Q: A phenylalanine sits on a helix of the target, dTTP/UTP pyrophosphatase, between charged residues and the edge of a strand. A 67-residue minibinder is modelled against this site.

Target sequence: MGCMKIFLASKSPRRRELLENLNFPFQIVENDIEEVSSEKEPSKYVMDLAFKKALKAAENIKEEAIVIAADTIVVVDGEILGKPKDREEAFSMLKTLQGREHIVYTGIAVIKLPEMKHSVDYQETKVWIRRLEDEDISNYIDTGECWDKAGAYAIQGFGSLIVEKIEGDYFNVVGLPVAKLFDLLKREFGVKWVGRGFEYKDKRLAL

Starting binder: SEIEEAYQLGEALAMLRNGESVSDDMRARMARYTPAQLERAYRFYASFFGDDGHEATSTYVPLDADQ

This is the structural model for those sequences.
């Protein structure tokens, strides 16, 4: 029946898990884009990429739907760190991050189809990494956790052994600022949290 | 898609206004549009980045909607 379909344009298992843990019904959709933005400011950089991902995914959707995308970067010394391409880059990123603070930015984008109503926003969280010797860095890389993550680390899993503290939204560091996302969905897109589930314009969202 | 094209045109114009260069392909694509259409694309792109960079919501207006 006329259920609103919701798509997540993300390959991140962590973003998927965050929404699954909320009982939020959604489907995964492909969003293969070049993950480079011409914007210099980190907040604009992540919002640009989040929107590009949502837009690319929306091209393949021919029904009424809401498309959600996100993009996460790590910023240290004014430099944006993306996902490491190989072991050498992962080591270099962690070497730069160890023993000091950096900022995690996550951009979110939402597109409503077919009318292309759209919205973007971002969240930032300050993160401190423990002091790490080269052996510690190598040990972390050997866990295999670093490869699909900005800055070559995760706050979850074995990354919980290297993150010292944070200031801000924990879920933003995981990769999706869910509180901000759902405020946006409620305010602009007619999706609201009800009990242990969600509604679209007062009708239950279904899997 | 038309909306992806408008966004990319707007991004390109933003780059040029910041003193950056764009590819020959993008330059050729931009040449297919009037200055007014390119300005609309720029406003579309720029609308995502409001004064404080938060909560930019908009509805796309086609580049040829100037009739």
């Amino acid at each position: 029946m006329g259920c609103m379909k919701i798509f997540l344009a993300s390959k991140s298992p962590r973003r998927r898990e965050l929404l699954e843990n909320l009982n939020f019904p959604f489907q995964i959709v492909e969003n293969d884009i070049e993950e480079v933005s011409s914007e210099k400011e980190p907040s604009k950089y992540v919002m640009d990429l989040a929107f590009k991902k949502a837009l690319k995914a929306a091209e393949n959707i021919k029904e009424e739907a809401i498309v959600i995308a996100a993009d996460t970067i790590v910023v240290v010394d004014g430099e944006i760190l993306g996902k490491p391409k190989d072991r050498e880059e992962a080591f270099s990123m962690l070497k730069t991050l160890q023993g000091r603070e950096h900022i995690v930015y996550t951009g979110i984008a939402v597109i409503k189809l077919p009318e292309m109503k759209h919205s973007v926003d971002y969240q930032e969280t300050k993160v401190w990494i423990r002091r790490l010797e080269d052996e510690d860095i190598s040990n972390y890389i050997d866990t295999g956790e670093c490869w699909d993550k900005a800055g070559a680390y995760a706050i979850q899993g074995f990354g919980s052994l290297i993150v010292e503290k944070i200031e801000g939204d924990y879920f933003n560091v995981v990769g999706l600022p869910v509180a901000k996302l759902f405020d946006l969905l409620k305010r602009e897109f007619g999706v609201k949290w009800v009990g242990r589930g969600f509604e679209y314009k007062d009708k239950r969202l279904a899997l | 898609s038309e909306i992806e094209e408008a966004y990319q045109l707007g991004e390109a114009l933003a780059m040029l206004r910041n003193g950056e260069s764009v590819s020959d392909d993008m330059r050729a694509r931009m040449a297919r549009y009037t200055p007014a259409q390119l300005e609309r694309a720029y406003r579309f792109y720029a609308s995502f980045f409001g004064d404080d960079g938060h909560e930019a919501t908009s509805t796309y207006v086609p580049l040829d909607a100037d009739q």

How do they meet?

A: That phenylalanine, target F51, touches Y7 from the binder's first helix and F44 and F48 from its third. A short binder strand pairs with the target strand around H118 and V120. Every structure here is computed rather than measured, as is every gain, loss or tie. Each mutant is made from and compared with the incumbent, the best design so far.

Q: Is A56G likely to make the binder stickier toward the target?

A: No, likely unchanged, so the start remains the incumbent. This strand residue hydrogen-bonds to target S119 and V120 through its backbone, which glycine can also do. Nearby, binder H54 loses its bond to target D121 at no apparent cost.

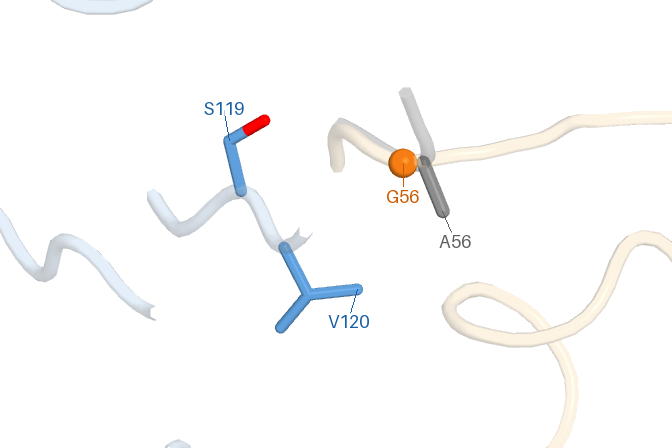
A56G beside target S119 and V120, with the old side chain gray, the new one orange and target residues blue. Only one of the repeated predictions is pictured each time, with dashes for its possible hydrogen bonds; the discussion ignores those that don't recur across predictions.

Q: If E55R were adopted, would it be worth keeping?

A: Not especially; predicted binding barely changes. The loop glutamate forms a salt bridge with target R187. Arginine still touches R187 but brings a like charge, which suggests that this bridge contributes little.

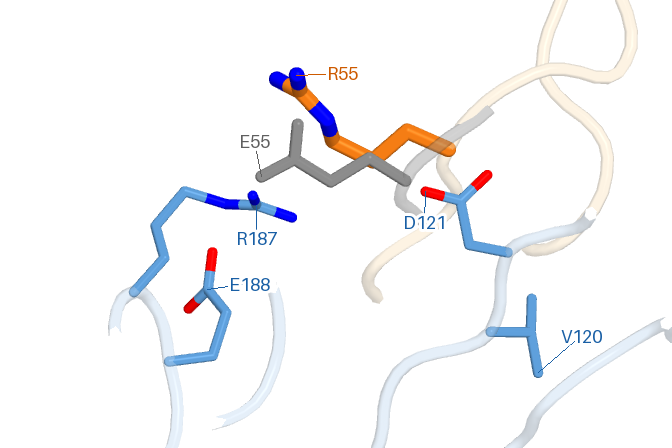
E55R with target V120, D121, R187 and E188.

Q: Is the T59N mutant a stronger binder?

A: No, it is predicted to bind about as well. Threonine on the binder strand only grazes target E115 through H118. Asparagine settles against K117, while binder E55 loses some contact with target R187.

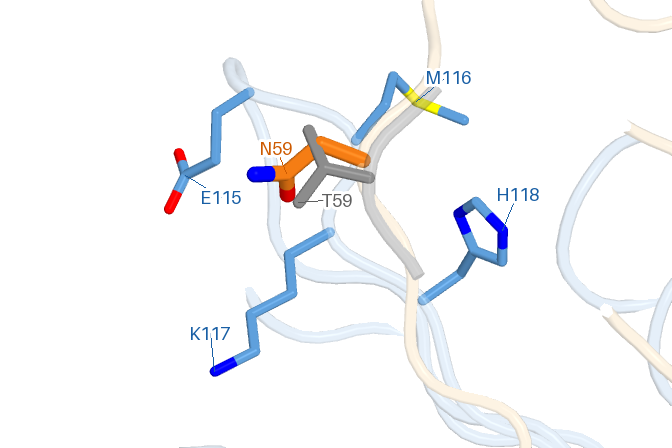
T59N alongside target E115, M116, K117 and H118.

Q: What is your best estimate for T59S: does it strengthen, weaken or preserve binding?

A: Preserves it, by this estimate, and T59 stays. Serine merely brushes target H118, and binder T57 no longer rests against target S119 and E188. Neither replacement suggests much dependence on the side chain at 59.

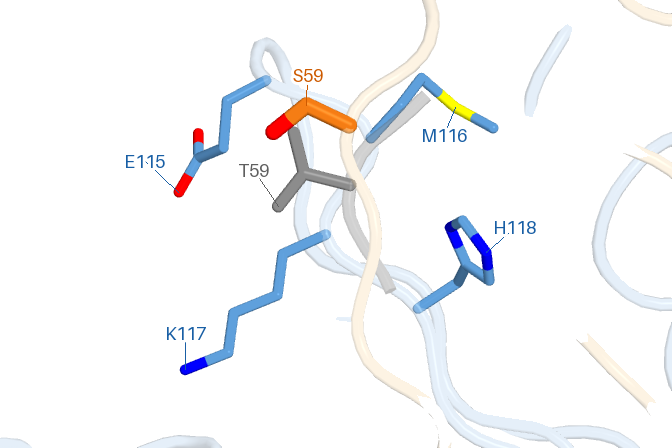
T59S alongside target E115, M116, K117 and H118.

Q: Is Y7L likely to make the binder stickier?

A: No, likely less sticky, so Y7 stays. Its ring lies against target F51 and K52, and it hydrogen-bonds to D48. The leucine mutant cannot be placed reliably on the target. Leucine lacks both the ring and the hydroxyl, and either loss could matter.

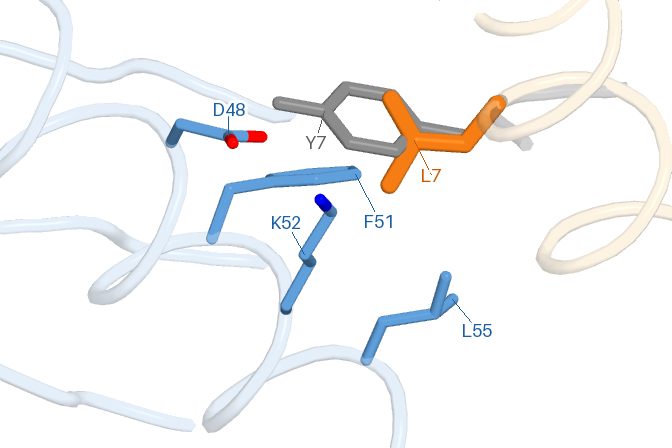
Y7L among target D48, F51, K52 and L55.

Q: Would S58A be worth keeping for binding purposes?

A: Yes, predicted binding improves, and this mutant becomes the incumbent. Both residues touch target H118 and hydrogen-bond to it through the strand backbone. In the preceding binder loop, E55 shifts its packing from target R187 to L184, and H54 loses its bond to target D121 and its contact with Y122. These changes do not clearly explain the gain.

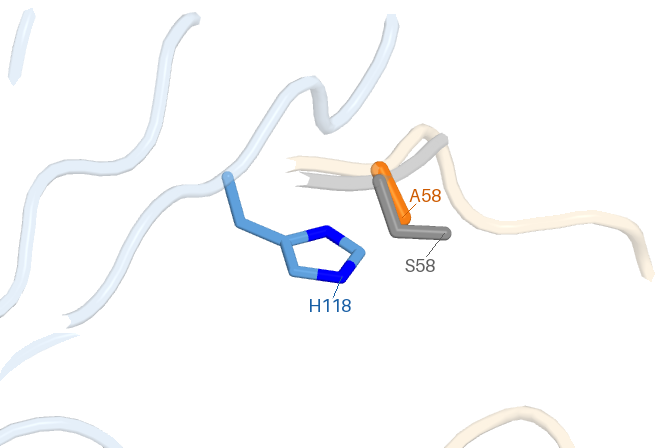
S58A next to target H118.

Q: Is the F44V mutant a stronger binder?

A: No, it is predicted to be far weaker and is set aside. F44 reaches from the third helix to target F51 and H118, spanning the site's helix and strand. With valine, the binder's placement becomes uncertain, plausibly because the short side chain cannot fill that space.

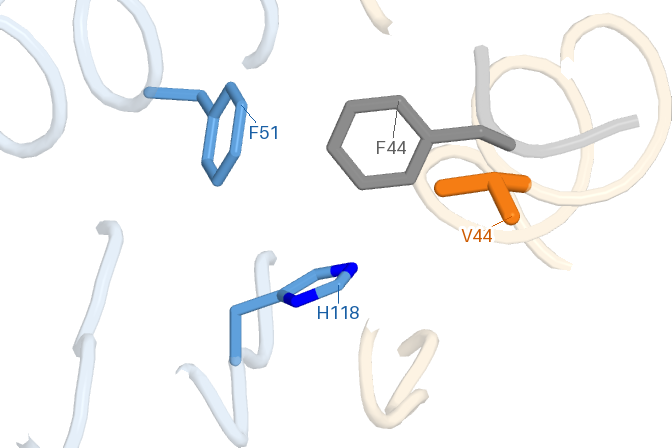
F44V facing target F51 and H118.

Q: Does I3P strengthen, weaken or preserve binding?

A: Strengthens, by this estimate, making I3P/S58A the incumbent. Isoleucine touches target L55 and M116. Proline keeps M116, and binder Y7 picks up L55. Proline is often tolerated in a helix's first turn, where its missing amide hydrogen costs little, and here it may help seat Y7.

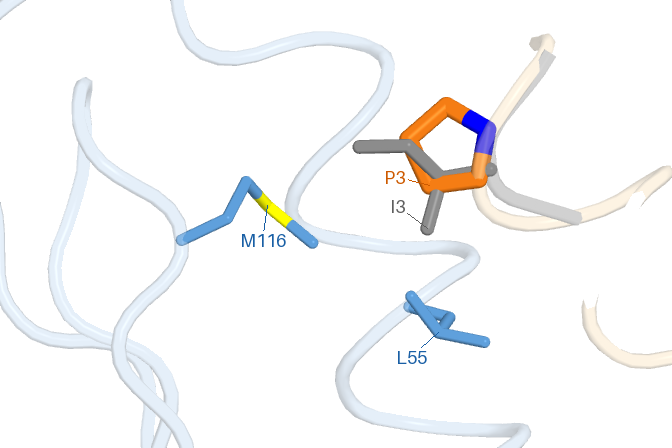
I3P near target L55 and M116.

Q: Is M15S likely to make the binder stickier?

A: No, likely unchanged, and M15 stays. This first-helix methionine leans on target S38, whereas serine finds no lasting partner. The contact appears dispensable.

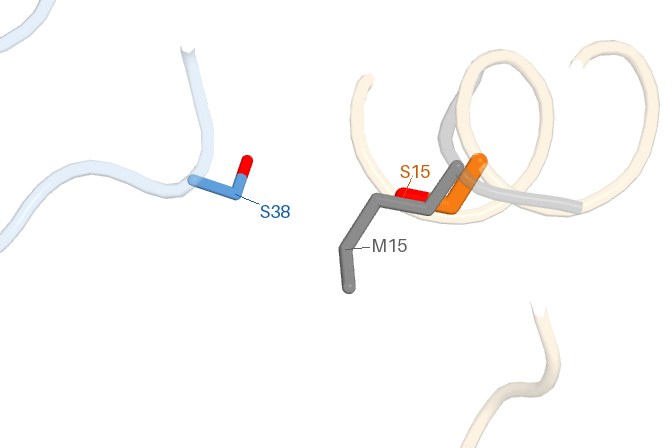
M15S near target S38.

Q: If F44I were adopted, would it be worth keeping?

A: No, predicted binding declines sharply. No dependable arrangement replaces the one in which F44 meets target F51 and H118. Isoleucine is larger than valine and strongly hydrophobic, so the position probably needs a ring's reach or flat face.

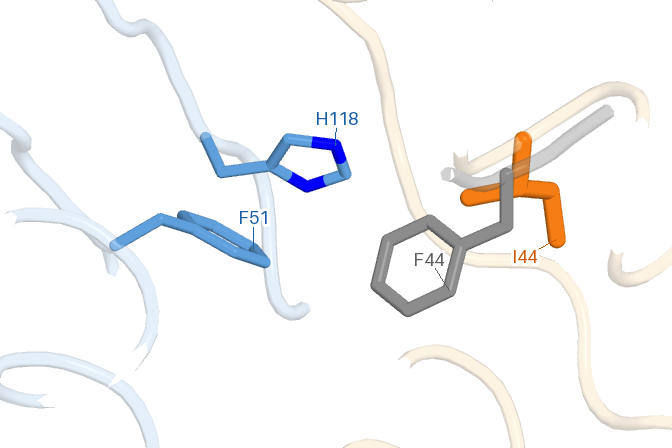
F44I facing target F51 and H118.

Q: Is the Y45L mutant a stronger binder?

A: No, it is a much weaker one in the prediction. Y45, on the third helix, hydrogen-bonds to target E39. Leucine cannot make that bond and may suit this polar patch poorly, though the mutant complex is too uncertain to show its contacts.

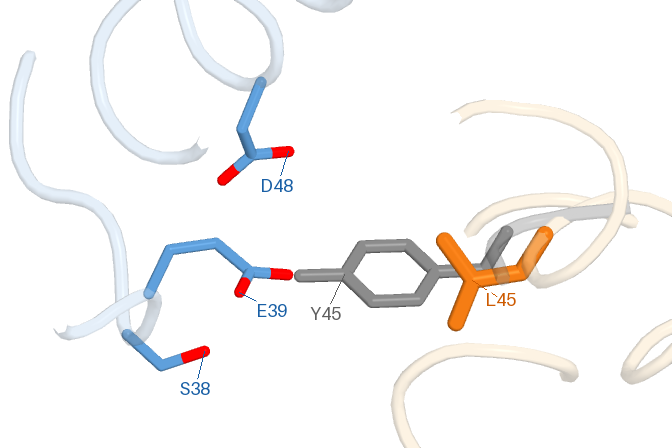
Y45L with target S38, E39 and D48.

Q: What is your best estimate for Y60I?

A: It greatly weakens binding, by this estimate. Y60, just past the binder strand, lies against target M116 and pairs with its backbone. Isoleucine could in principle keep that backbone bond, yet the mutant has no trustworthy placement. The tyrosine side chain may therefore help secure this end of the strand.

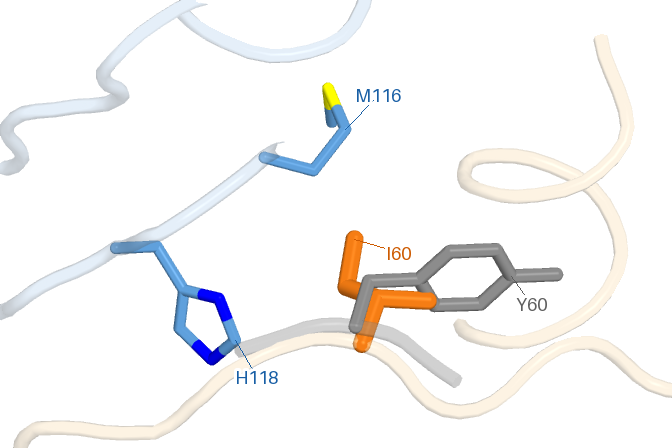
Y60I beside target M116 and H118.

Q: Is E11K likely to make the binder stickier?

A: No, likely less sticky. On the first helix, E11 hydrogen-bonds to target S38 and forms a salt bridge with K52, close to the like charge of D48. Lysine keeps the S38 bond and reverses the charge pairing, attracting D48 and repelling K52. Binder Y7 also loses target L55, and binder M15 and F49 each lose some contact. The new bridge apparently fails to compensate.

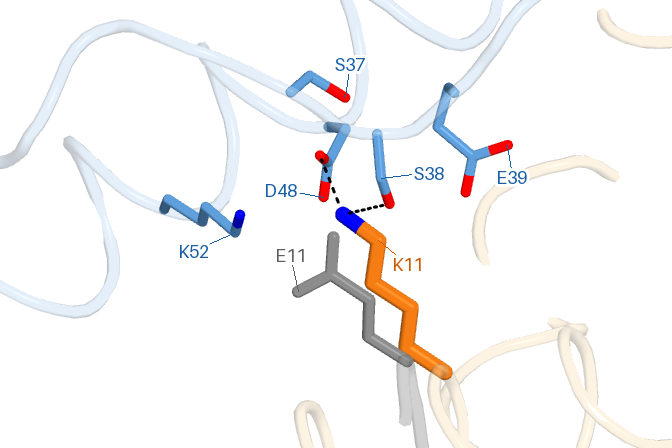
E11K among target S38, E39, D48 and K52.

Q: Would A58H be worth keeping?

A: Not especially; computed binding barely changes, so alanine stays. Histidine retains the backbone bonds and contact with target H118, while binder T57 gains a hydrogen bond to target E188. Small size alone thus seems unlikely to explain alanine's advantage over serine.

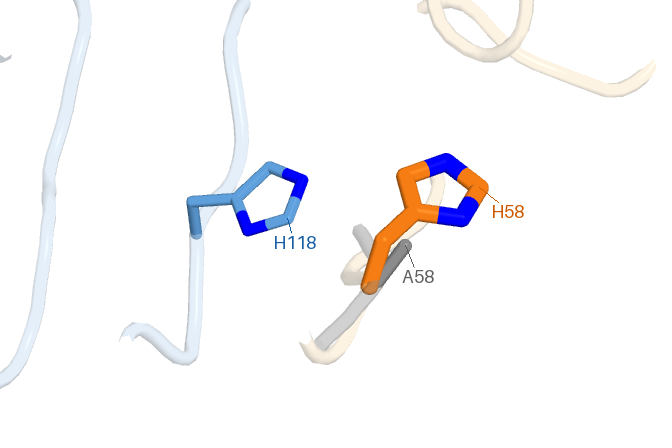
A58H next to target H118.

Q: Is the E11D mutant a stronger binder?

A: No, it is expected to bind about as well, and E11 stays. The shorter aspartate keeps the bond to target S38 but leaves behind both the K52 bridge and the repulsion from D48. Binder E4 gains a bridge to target K56. Taken with E11K, this suggests that avoiding a positive charge here matters more than reaching K52.

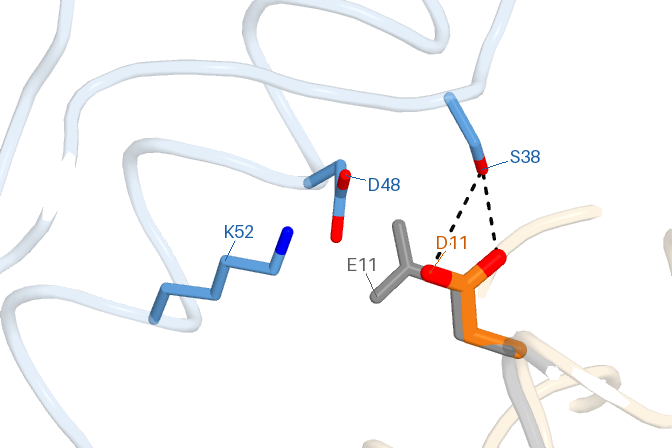
E11D with target S38, D48 and K52.

Q: Does Y45N strengthen, weaken or preserve binding?

A: Weakens, by this estimate, so Y45 stays. The bond to target E39 disappears, asparagine finds no stable contact, and binder F49 loses target M47 while gaining E39. A polar residue may suit this patch better than leucine, but neither has tyrosine's reach.

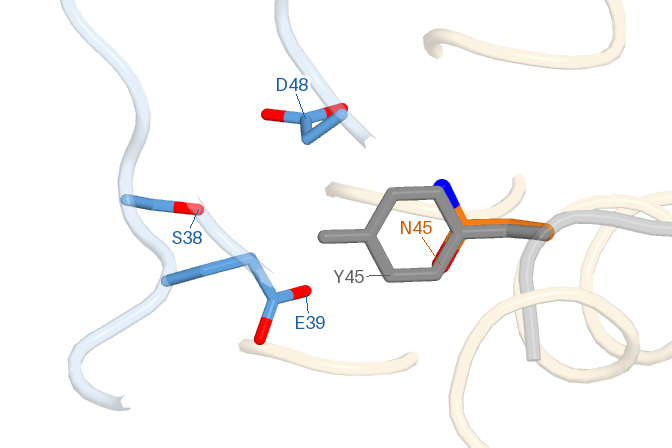
Y45N with target S38, E39 and D48.

Q: Is F48V likely to make the binder stickier?

A: Yes, likely much stickier, and I3P/F48V/S58A becomes the incumbent. On the third helix, phenylalanine touches target F51, H118 and V120. Valine keeps F51 and V120, while H118 now hydrogen-bonds to binder S47. Binder E4 also bridges to target K56, and binder F49 meets target E39. The large ring may crowd this spot, with valine letting its neighbours fit better.

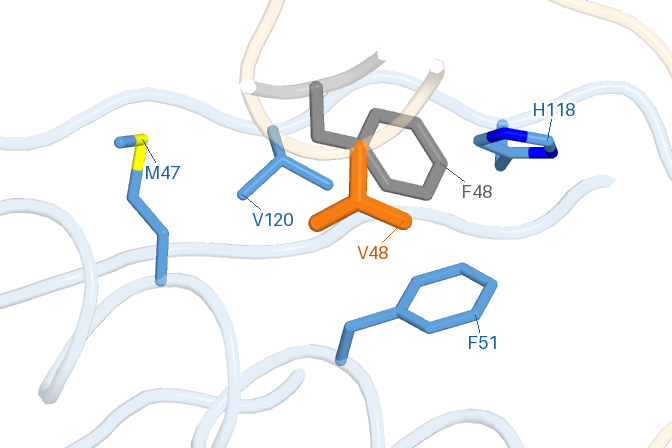
F48V among target M47, F51, H118 and V120.

Q: If E4V were adopted, would it be worth keeping?

A: Not especially; predicted binding barely changes, and E4 stays. This first-helix glutamate bridges to target K56 but sits near the negative E59. Valine instead rests against target L55 and E59, and binder S1 gains hydrogen bonds to E59. The gains and losses seem to cancel.

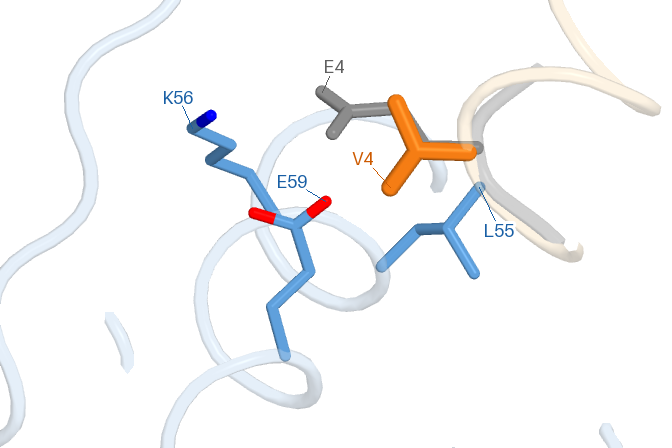
E4V near target L55, K56 and E59.

Q: Which design comes out best overall?

A: I3P/F48V/S58A, which is predicted to bind far better than the start and has a confidently modelled interface.

Its sequence: SEPEEAYQLGEALAMLRNGESVSDDMRARMARYTPAQLERAYRFYASVFGDDGHEATATYVPLDADQ

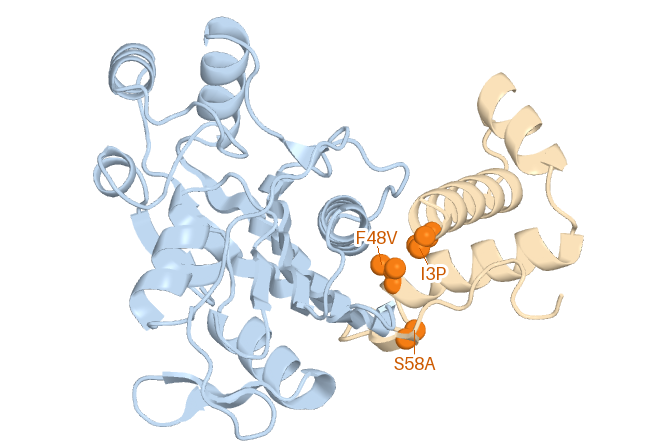
The whole final complex, with the target pale blue, the binder pale orange and the I3P/F48V/S58A side chains as orange spheres.

Q: What does this target want from a binder?

A: The predictions favor aromatic residues at binder positions 7 and 44 around target F51, with a compact valine at 48. Size preference is local: the same phenylalanine-to-valine mutation brings a large predicted gain at 48 and a large loss at 44. Tyrosine is also favored at 45, reaching target E39, and at 60, against target M116.

Along the target's strand edge, the favored binder pairs through its backbone at 56, 58 and 60, with alanine or histidine at 58 rather than serine. Proline suits position 3, and either acidic residue suits 11. Positions 4, 15, 55, 56 and 59 tolerate the mutations tried.

The predictions argue against lysine at 11, a bulky ring at 48, and trading the rings at 7, 44, 45 or 60 for shorter side chains.